# Nanobody variants against a DUF971 domain-containing protein

Target, a DUF971 domain-containing protein from Endozoicomonadaceae: MNRRIPTALNVHKISKELSLQYSSDESYKLKAEYLRVLSPSAEVRGHGNPVLQIGKLNIGIIEVEVIGCYAIQISFDDGHDSGIYSWDYLYDLCLNHDTHWDNYIQKIHEAGASRDPAISTVRFL

Starting nanobody: EVQLVESGGGLVQPGGSLRLSCAASGRTSGFNPMGWYRQAPGKGRELVAGISWSGDNTGYADSVKGRFTISRDNAKNTLYLQMNSLRPEDTAVYYCAFMRFIRSGGRIEITIYWGQGTLVTVSS

Predicted starting complex, target first:
């Protein structure tokens, strides 16, 4: 039995989360921002040169679609819908949340960037 | 209920080819994705390839891209895996997967049905 496939997914539009249930005793909630900034899309991965995602603090999830027995596609309210999250990637995002998040926050600090969309839209010329 | 019967496994030399089939029967009406997973001795079960009902979306493990092709024939309720340029590390039991899901509001419930598996051995 492949234990890395969820038995249920639940989109929480008000709290801006995705819930993943793997068994009666194993479930997770992931913030939409977390999923958005770690999207596996080609746009975010930059063809091997990852693009730091900024200004996504208030991102919500519009919809989730199951893709081909191997993944989900998540549509976000900023129009981003090109990320295909494999079952293994989703489970990695669940198990290693704190590591992934800390790495992202470190990159935000190193870049002098912000998660706040009001601040992140200001550019210095 | 869904029953899945895999066939086409066997012993093959490196560089050879095999074609796996999975016949689905029972409650198979709907737009259900299918896929192939494999389990090598002492390892966990891993995705090999997946396909949407329409065939428009396919996904492959990096280790098999360019060598394996997933396809389906919805009139026969049959899933296929064409395996070319086989390597010893492709040795595994290959399982057919059939996915059913039920959407209710923001909730998606997922049930996956598994076949009993077919053994593929790649050895000189």
């Amino acid at each position: 039995m492949n234990r890395r496939i969820p038995t249920a997914l639940n989109v929480h539009k008000i709290s801006k989360e995705l819930s993943l249930q793997y068994s009666s005793d194993e479930s997770y909630k992931l913030k939409a921002e977390y999923l958005r900034v770690l999207s596996p899309s080609a746009e975010v991965r930059g063809h091997g040169n990852p693009v730091l995602q900024i200004g996504k603090l208030n991102i919500g999830i519009i919809e989730v679609e199951v893709i081909g027995c191997y993944a989900i596609q998540i549509s976000f309210d900023d129009g981003h819908d090109s990320g295909i999250y494999s079952w293994d990637y989703l489970y990695d995002l669940c198990l290693n949340h704190d590591t992934h998040w800390d790495n992202y926050i470190q990159k935000i600090h190193e870049a002098g960037a912000s998660r706040d969309p009001a601040i992140s839209t200001v550019r210095f010329l | 209920e869904v029953q899945l019967v895999e066939s086409g496994g066997g012993l093959v030399q490196p560089g050879g080819s095999l074609r796996l089939s999975c016949a689905a029967s029972g409650r198979t009406s709907g737009f259900n994705p299918m896929g192939w997973y494999r389990q090598a001795p002492g390892k966990g079960r891993e995705l090999v390839a997946g396909i949407s009902w329409s065939g428009d979306n396919t996904g492959y493990a990096d280790s098999v891209k360019g060598r394996f092709t997933i396809s389906r024939d919805n009139a026969k309720n049959t899933l296929y895996l064409q395996m070319n340029s086989l390597r010893p590390e492709d040795t595994a039991v290959y399982y057919c997967a059939f996915m059913r899901f039920i959407r209710s509001g923001g909730r998606i419930e997922i049930t996956i049905y598994w076949g009993q598996g077919t053994l593929v051995t790649v050895s000189s």

The site comprised the target's N-terminal stretch, I5 to V11, a second segment from V64 to Y70, and the helix residue W87. In the starting model, the nanobody's CDR3 paired with the target's T7–V11 strand through backbone hydrogen bonds and reached across to target V64 and V66. CDR1, CDR2 and nearby framework residues gathered around the target's G68–C69 loop and Y70.

All structures and binding outcomes here were computed, and none was measured. Numbering is sequential along each chain and follows no antibody scheme. Residues belong to the nanobody unless marked as the target's.

## The CDRs along the target's strands and loop

The predicted effect of G35F/N57E/F101Y/I110T on binding was strongly unfavorable. The variant could not be placed reliably on the target, so its contacts were unknown. Before the mutations, G35 in CDR1 had grazed target C69, and N57 in CDR2 had rested on target I67. In CDR3, F101 had covered target V66, while I110 lay against target T7 and L9. Crowding at position 35 or lost hydrophobic surface at 110 might have been responsible, but the four mutations could not be separated. The starting design remained the template.

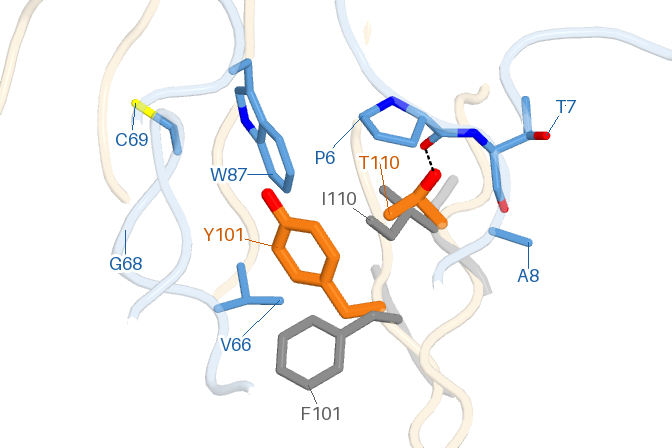
I110T and F101Y near target T7, V66 and W87, with old side chains in gray, new ones in orange and target residues in blue. Only one of the repeated predictions is pictured each time, with dashes for its possible hydrogen bonds; the text counts only contacts that most of the models share.

With T58S made in CDR2, the modelled interaction stayed about as strong as the template's. Serine kept the hydrogen bond from the backbone of residue 58 to target Y70. Because that bond used the main chain, threonine's extra methyl group probably contributed little. The mutation was not carried forward.

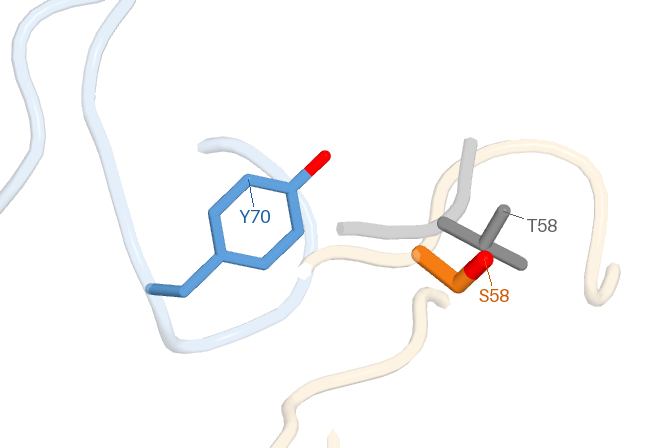
T58S beside target Y70.

## The end of CDR3 and the target's N-terminus

The I112Q variant outperformed the template in predicted binding. Isoleucine had leaned against target I5. Glutamine kept that contact and added a hydrogen bond to the backbone of target N2. It seemed to suit this spot because its methylene groups could still pack while its amide reached a polar partner.

Elsewhere, M99 gained contact with target I5, I108 with target V66, and I110 with target P6. Y37 lost target I5, N57 lost target I67, and I51 lost its backbone bond to target G68. The benefit might therefore have reflected more than the new bond. This variant became the template.

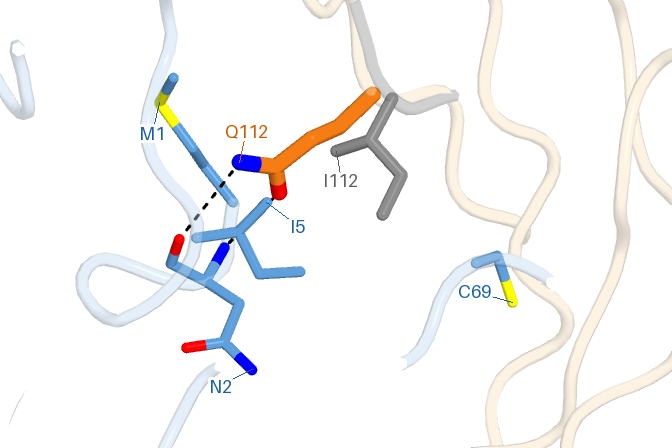
I112Q with target M1, N2, I5 and C69.

## Around target C69 and the T7–V11 strand

Introducing G35K/G106S lowered predicted binding sharply, and no dependable bound arrangement emerged. G35 had sat at the edge of contact with target C69, and G106 in CDR3 had shared a backbone hydrogen bond with target V11. A long, charged lysine could have been hard to accommodate in place of glycine, although this pair alone could not assign the blame. The template was kept.

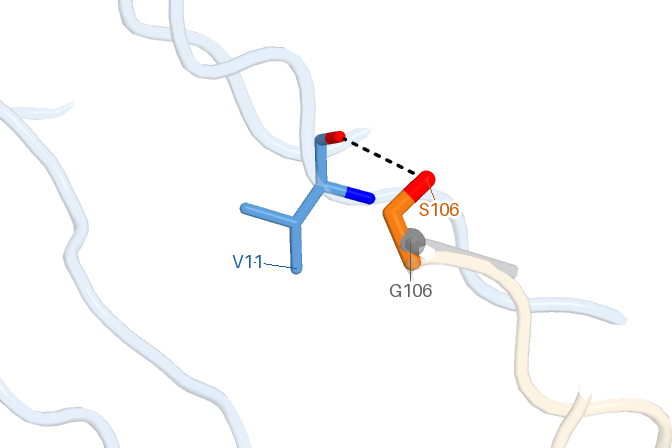
G106S, from the G35K/G106S variant, beside target V11.

The CDR2 variant G50L/G59N was expected to bind far less strongly than the template. Both glycines had made only glancing contact, whereas L50 pressed against target C69 and N59 against target Y70. However, P33 lost target G68, framework Y37 lost its hydrogen bond to the target's C69 backbone, and framework L47 lost target Y70. The added bulk appeared to make new contacts by displacing established ones. Neither mutation was retained.

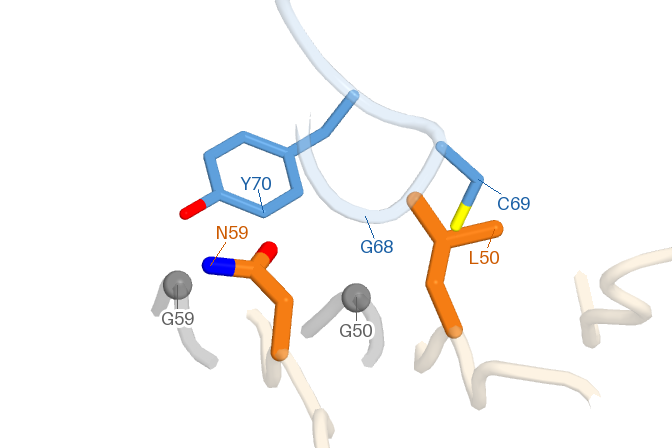
G50L and G59N at target G68, C69 and Y70.

For R107I in CDR3, computed binding was essentially unchanged. Isoleucine lay against target N10 as arginine had, suggesting that this contact did not need a positive charge. The template kept R107.

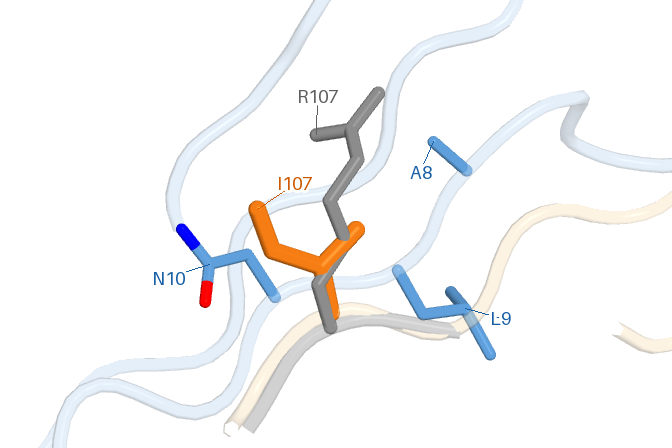
R107I alongside target A8, L9 and N10.

G50L/I51F/S52T/G106H had a strongly unfavorable effect on predicted binding. L50 contacted target C69 and Y70. F51 lost isoleucine's faint contact with target G68, and T52, like serine, only brushed that residue. H106 kept the backbone bond to target V11 and added packing against target V11 and K13. These contacts did not explain the drop. G50L was a suspect, having appeared in two poor variants, but it had not been tested alone. The template stood.

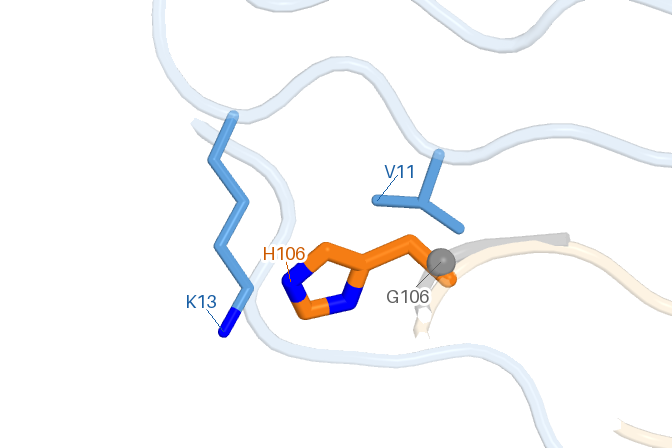
G106H near target V11 and K13.

When G106S was made alone, the modelled interaction was preserved at about the template's level. Serine maintained the backbone bond to target V11, so glycine was not essential there. This pointed to G35K as the damaging part of G35K/G106S, which had been built on the same template. G106S was not adopted.

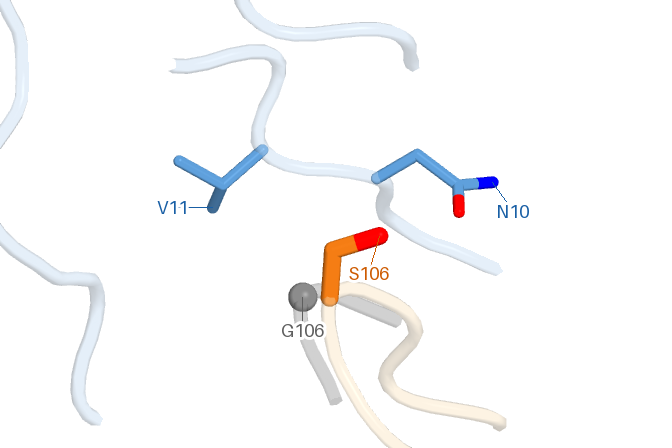
G106S with target N10 and V11.

## CDR3 across both target strands

The P33A/M99F/F101Y/G106N variant surpassed the template in predicted binding. In CDR1, A33 retained proline's contacts with target G68 and C69. In CDR3, F99 retained methionine's contacts with target I5 and C69. Y101 still covered target V66 and gained a hydrogen bond to the target's G68 backbone, presumably through its new hydroxyl. N106 kept the backbone bond to target V11 and also packed against it, while I110 lost contact with target L9.

The additions at 101 and 106 were plausible sources of the gain, but no single mutation could be credited. All four entered the template.

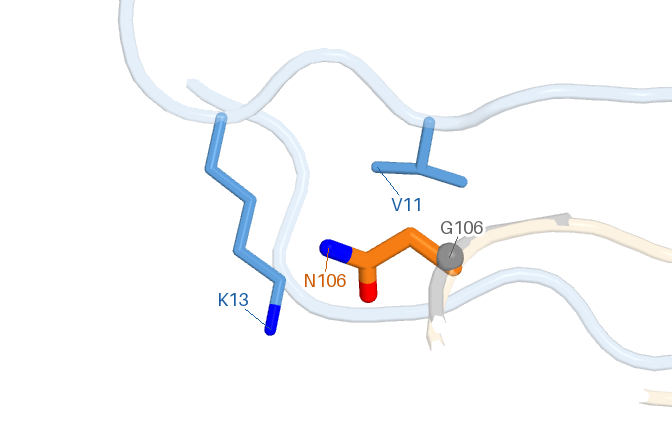
G106N near target V11 and K13.

Introducing Y101I/N106Y/R107A/I110L greatly reduced predicted binding and left the nanobody's placement uncertain. Y101I removed the ring that had covered target V66 and the hydroxyl suited to bonding with target G68. N106Y added bulk near target V11, and R107A shortened the side chain on target N10. I110L reshaped a residue that had fitted against target P6, T7 and W87. Any of these could have contributed, and none was carried forward.

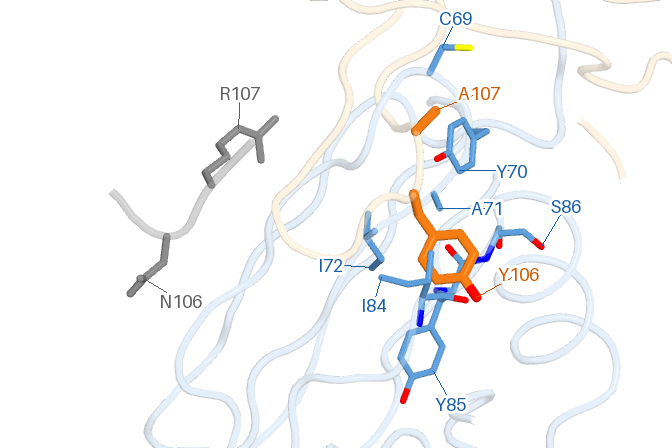
N106Y and R107A, with the variant overlaid on the template's pose and target C69, Y70, I72 and Y85 among the residues drawn.

## Contacts at the G68–C69 loop and neighboring strands

The G50S/R107I variant was predicted to bind more strongly than the template. Where glycine had scarcely reached target C69, S50 hydrogen-bonded to that residue's backbone and rested against target Y70. I107 kept the contact with target N10, and I110 regained target L9. Since R107I alone had been neutral on an earlier template, G50S was the likelier contributor. Serine seemed small enough to fit beside the loop while supplying a hydrogen-bonding group. Both mutations joined the template.

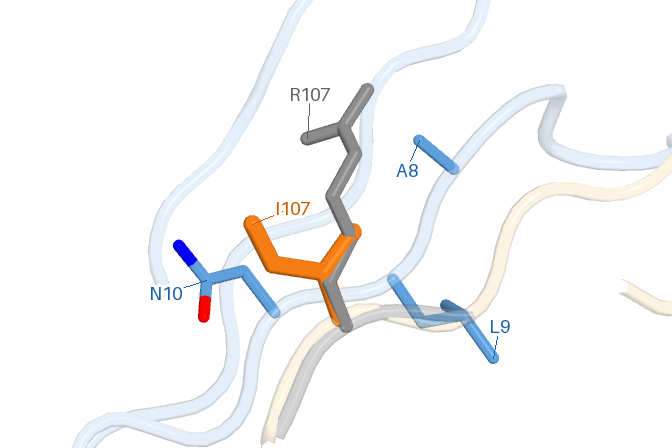
R107I, from the G50S/R107I variant, beside target A8, L9 and N10.

With S50D, computed binding deteriorated. Aspartate still formed a hydrogen bond to the target's C69 backbone, but its packing moved from target Y70 to target C69. The lost aromatic contact, or the cost of partly burying a negative charge, could have accounted for the decline. The template kept S50.

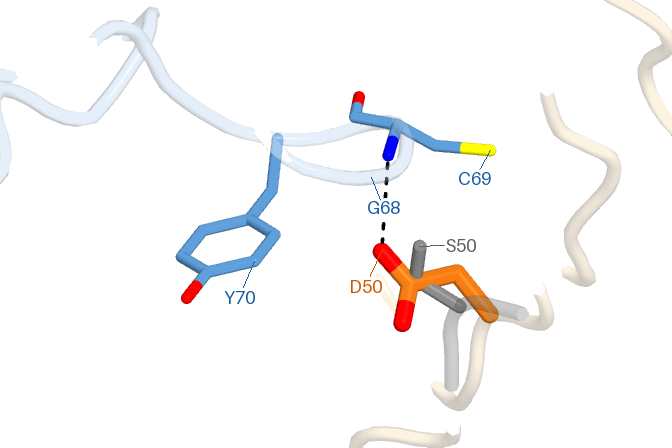
S50D at target G68, C69 and Y70.

The predicted effect of F99Y/Y101Q/N106V/I108Q, all in CDR3, was highly unfavorable. The nanobody shifted and its strand pairing slipped by two residues: the backbone partner of position 108 moved from target L9 to V11, and that of 106 from target V11 to K13. Q108 and Q101 both bonded to the target's V64 backbone and no longer covered target V66. Y99 contacted target V66, C69 and W87 but lost target I5.

At the loop, A33 left target G68 and C69, and S50 switched its bond from target C69 to G68. Replacing hydrophobic packing groups with amides might have favored this other alignment, although no mutation was isolated. The variant was set aside.

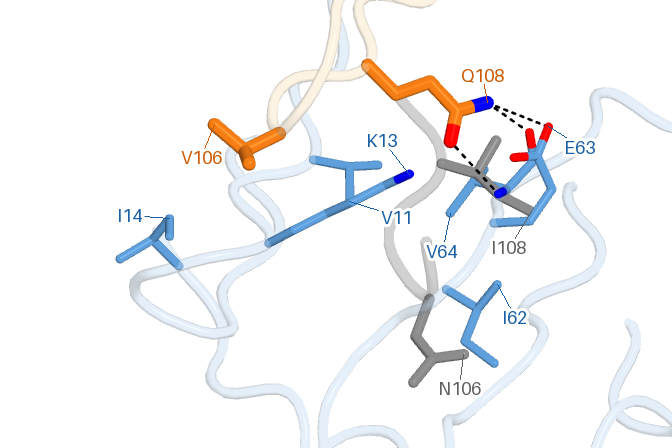
I108Q and N106V near target V11, K13, I14 and V64, with the template overlaid on the variant's pose.

Once S50I was made, the modelled interaction was severely undermined. Isoleucine lay against target G68 and C69, giving up serine's hydrogen bond and its contact with target Y70. Y101 gained a bond to the target's C69 backbone, while I110 lost its packing against target T7. Together with the aspartate and leucine variants, this suggested that position 50 had little room for anything larger than serine, which stayed in the template.

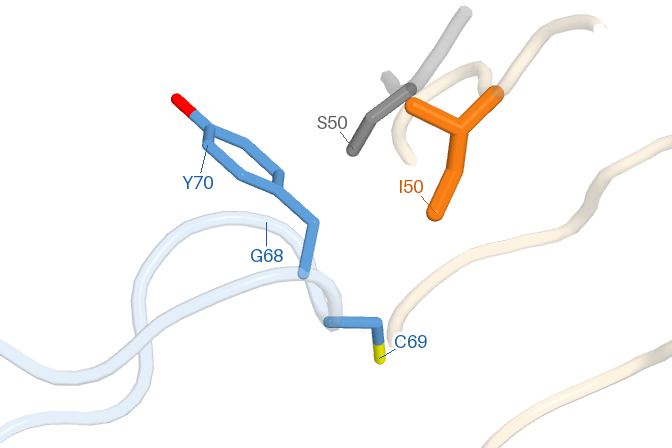
S50I at target G68, C69 and Y70.

The CDR3 variant R103E fell far below the template in predicted binding. Arginine had hydrogen-bonded to the backbone of target V64, whereas glutamate found no lasting partner. The nanobody shifted, A33 lost target G68 and C69, and S50 lost its bond to target C69. Arginine can donate hydrogen bonds to a backbone carbonyl and a charged glutamate side chain cannot, so R103 probably served as an anchor for the wider interface. The mutation was not kept.

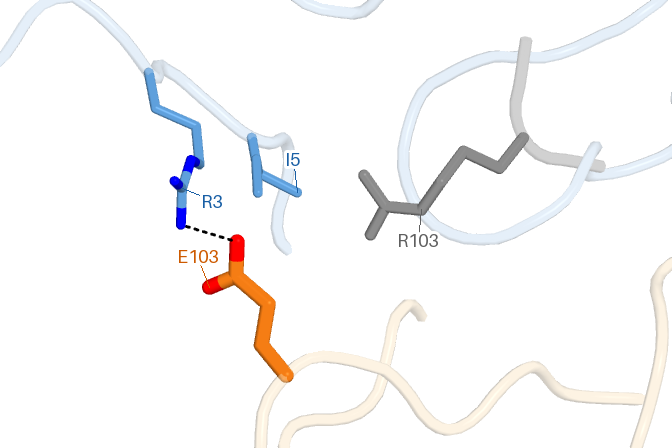
R103E with target R3 and I5, showing the template overlaid on the variant's pose.

## The whole interface

The best design overall carried P33A/G50S/M99F/F101Y/G106N/R107I/I112Q. Its predicted binding was far better than that of the starting nanobody, and its interface was modelled with confidence.

Final sequence: EVQLVESGGGLVQPGGSLRLSCAASGRTSGFNAMGWYRQAPGKGRELVASISWSGDNTGYADSVKGRFTISRDNAKNTLYLQMNSLRPEDTAVYYCAFFRYIRSGNIIEITQYWGQGTLVTVSS

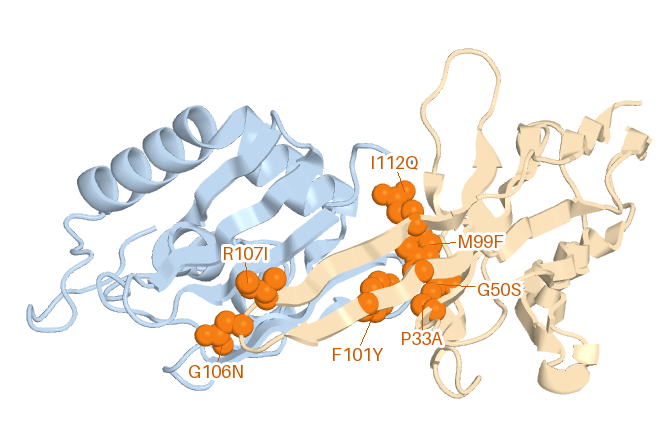
The final complex, with the target in pale blue, the nanobody in pale orange and side chains that differ from the start as orange spheres.

The predictions favored a CDR3 whose backbone paired with target V11, L9 and T7 through positions 106, 108 and 110. Isoleucines at 108 and 110 and aromatic rings at 99 and 101 supplied hydrophobic packing, though changes there were only tested in groups. Around them, the preferred residues bonded to the target's backbone: a small serine at 50 to target C69, tyrosine at 101 to target G68, arginine at 103 to target V64, and glutamine at 112 to target N2. A33, Y37 and L47 completed the contacts around target G68–Y70, and positions 58, 106 and 107 tolerated some substitution.

The predictions disfavored bulky or acidic residues at 50, charge reversal at 103, and probably large side chains at 35. Variants that replaced I108 or I110 along with other residues also fared poorly. Added contacts tended to help only when the strand pairing and the fit around the target's loop were largely preserved.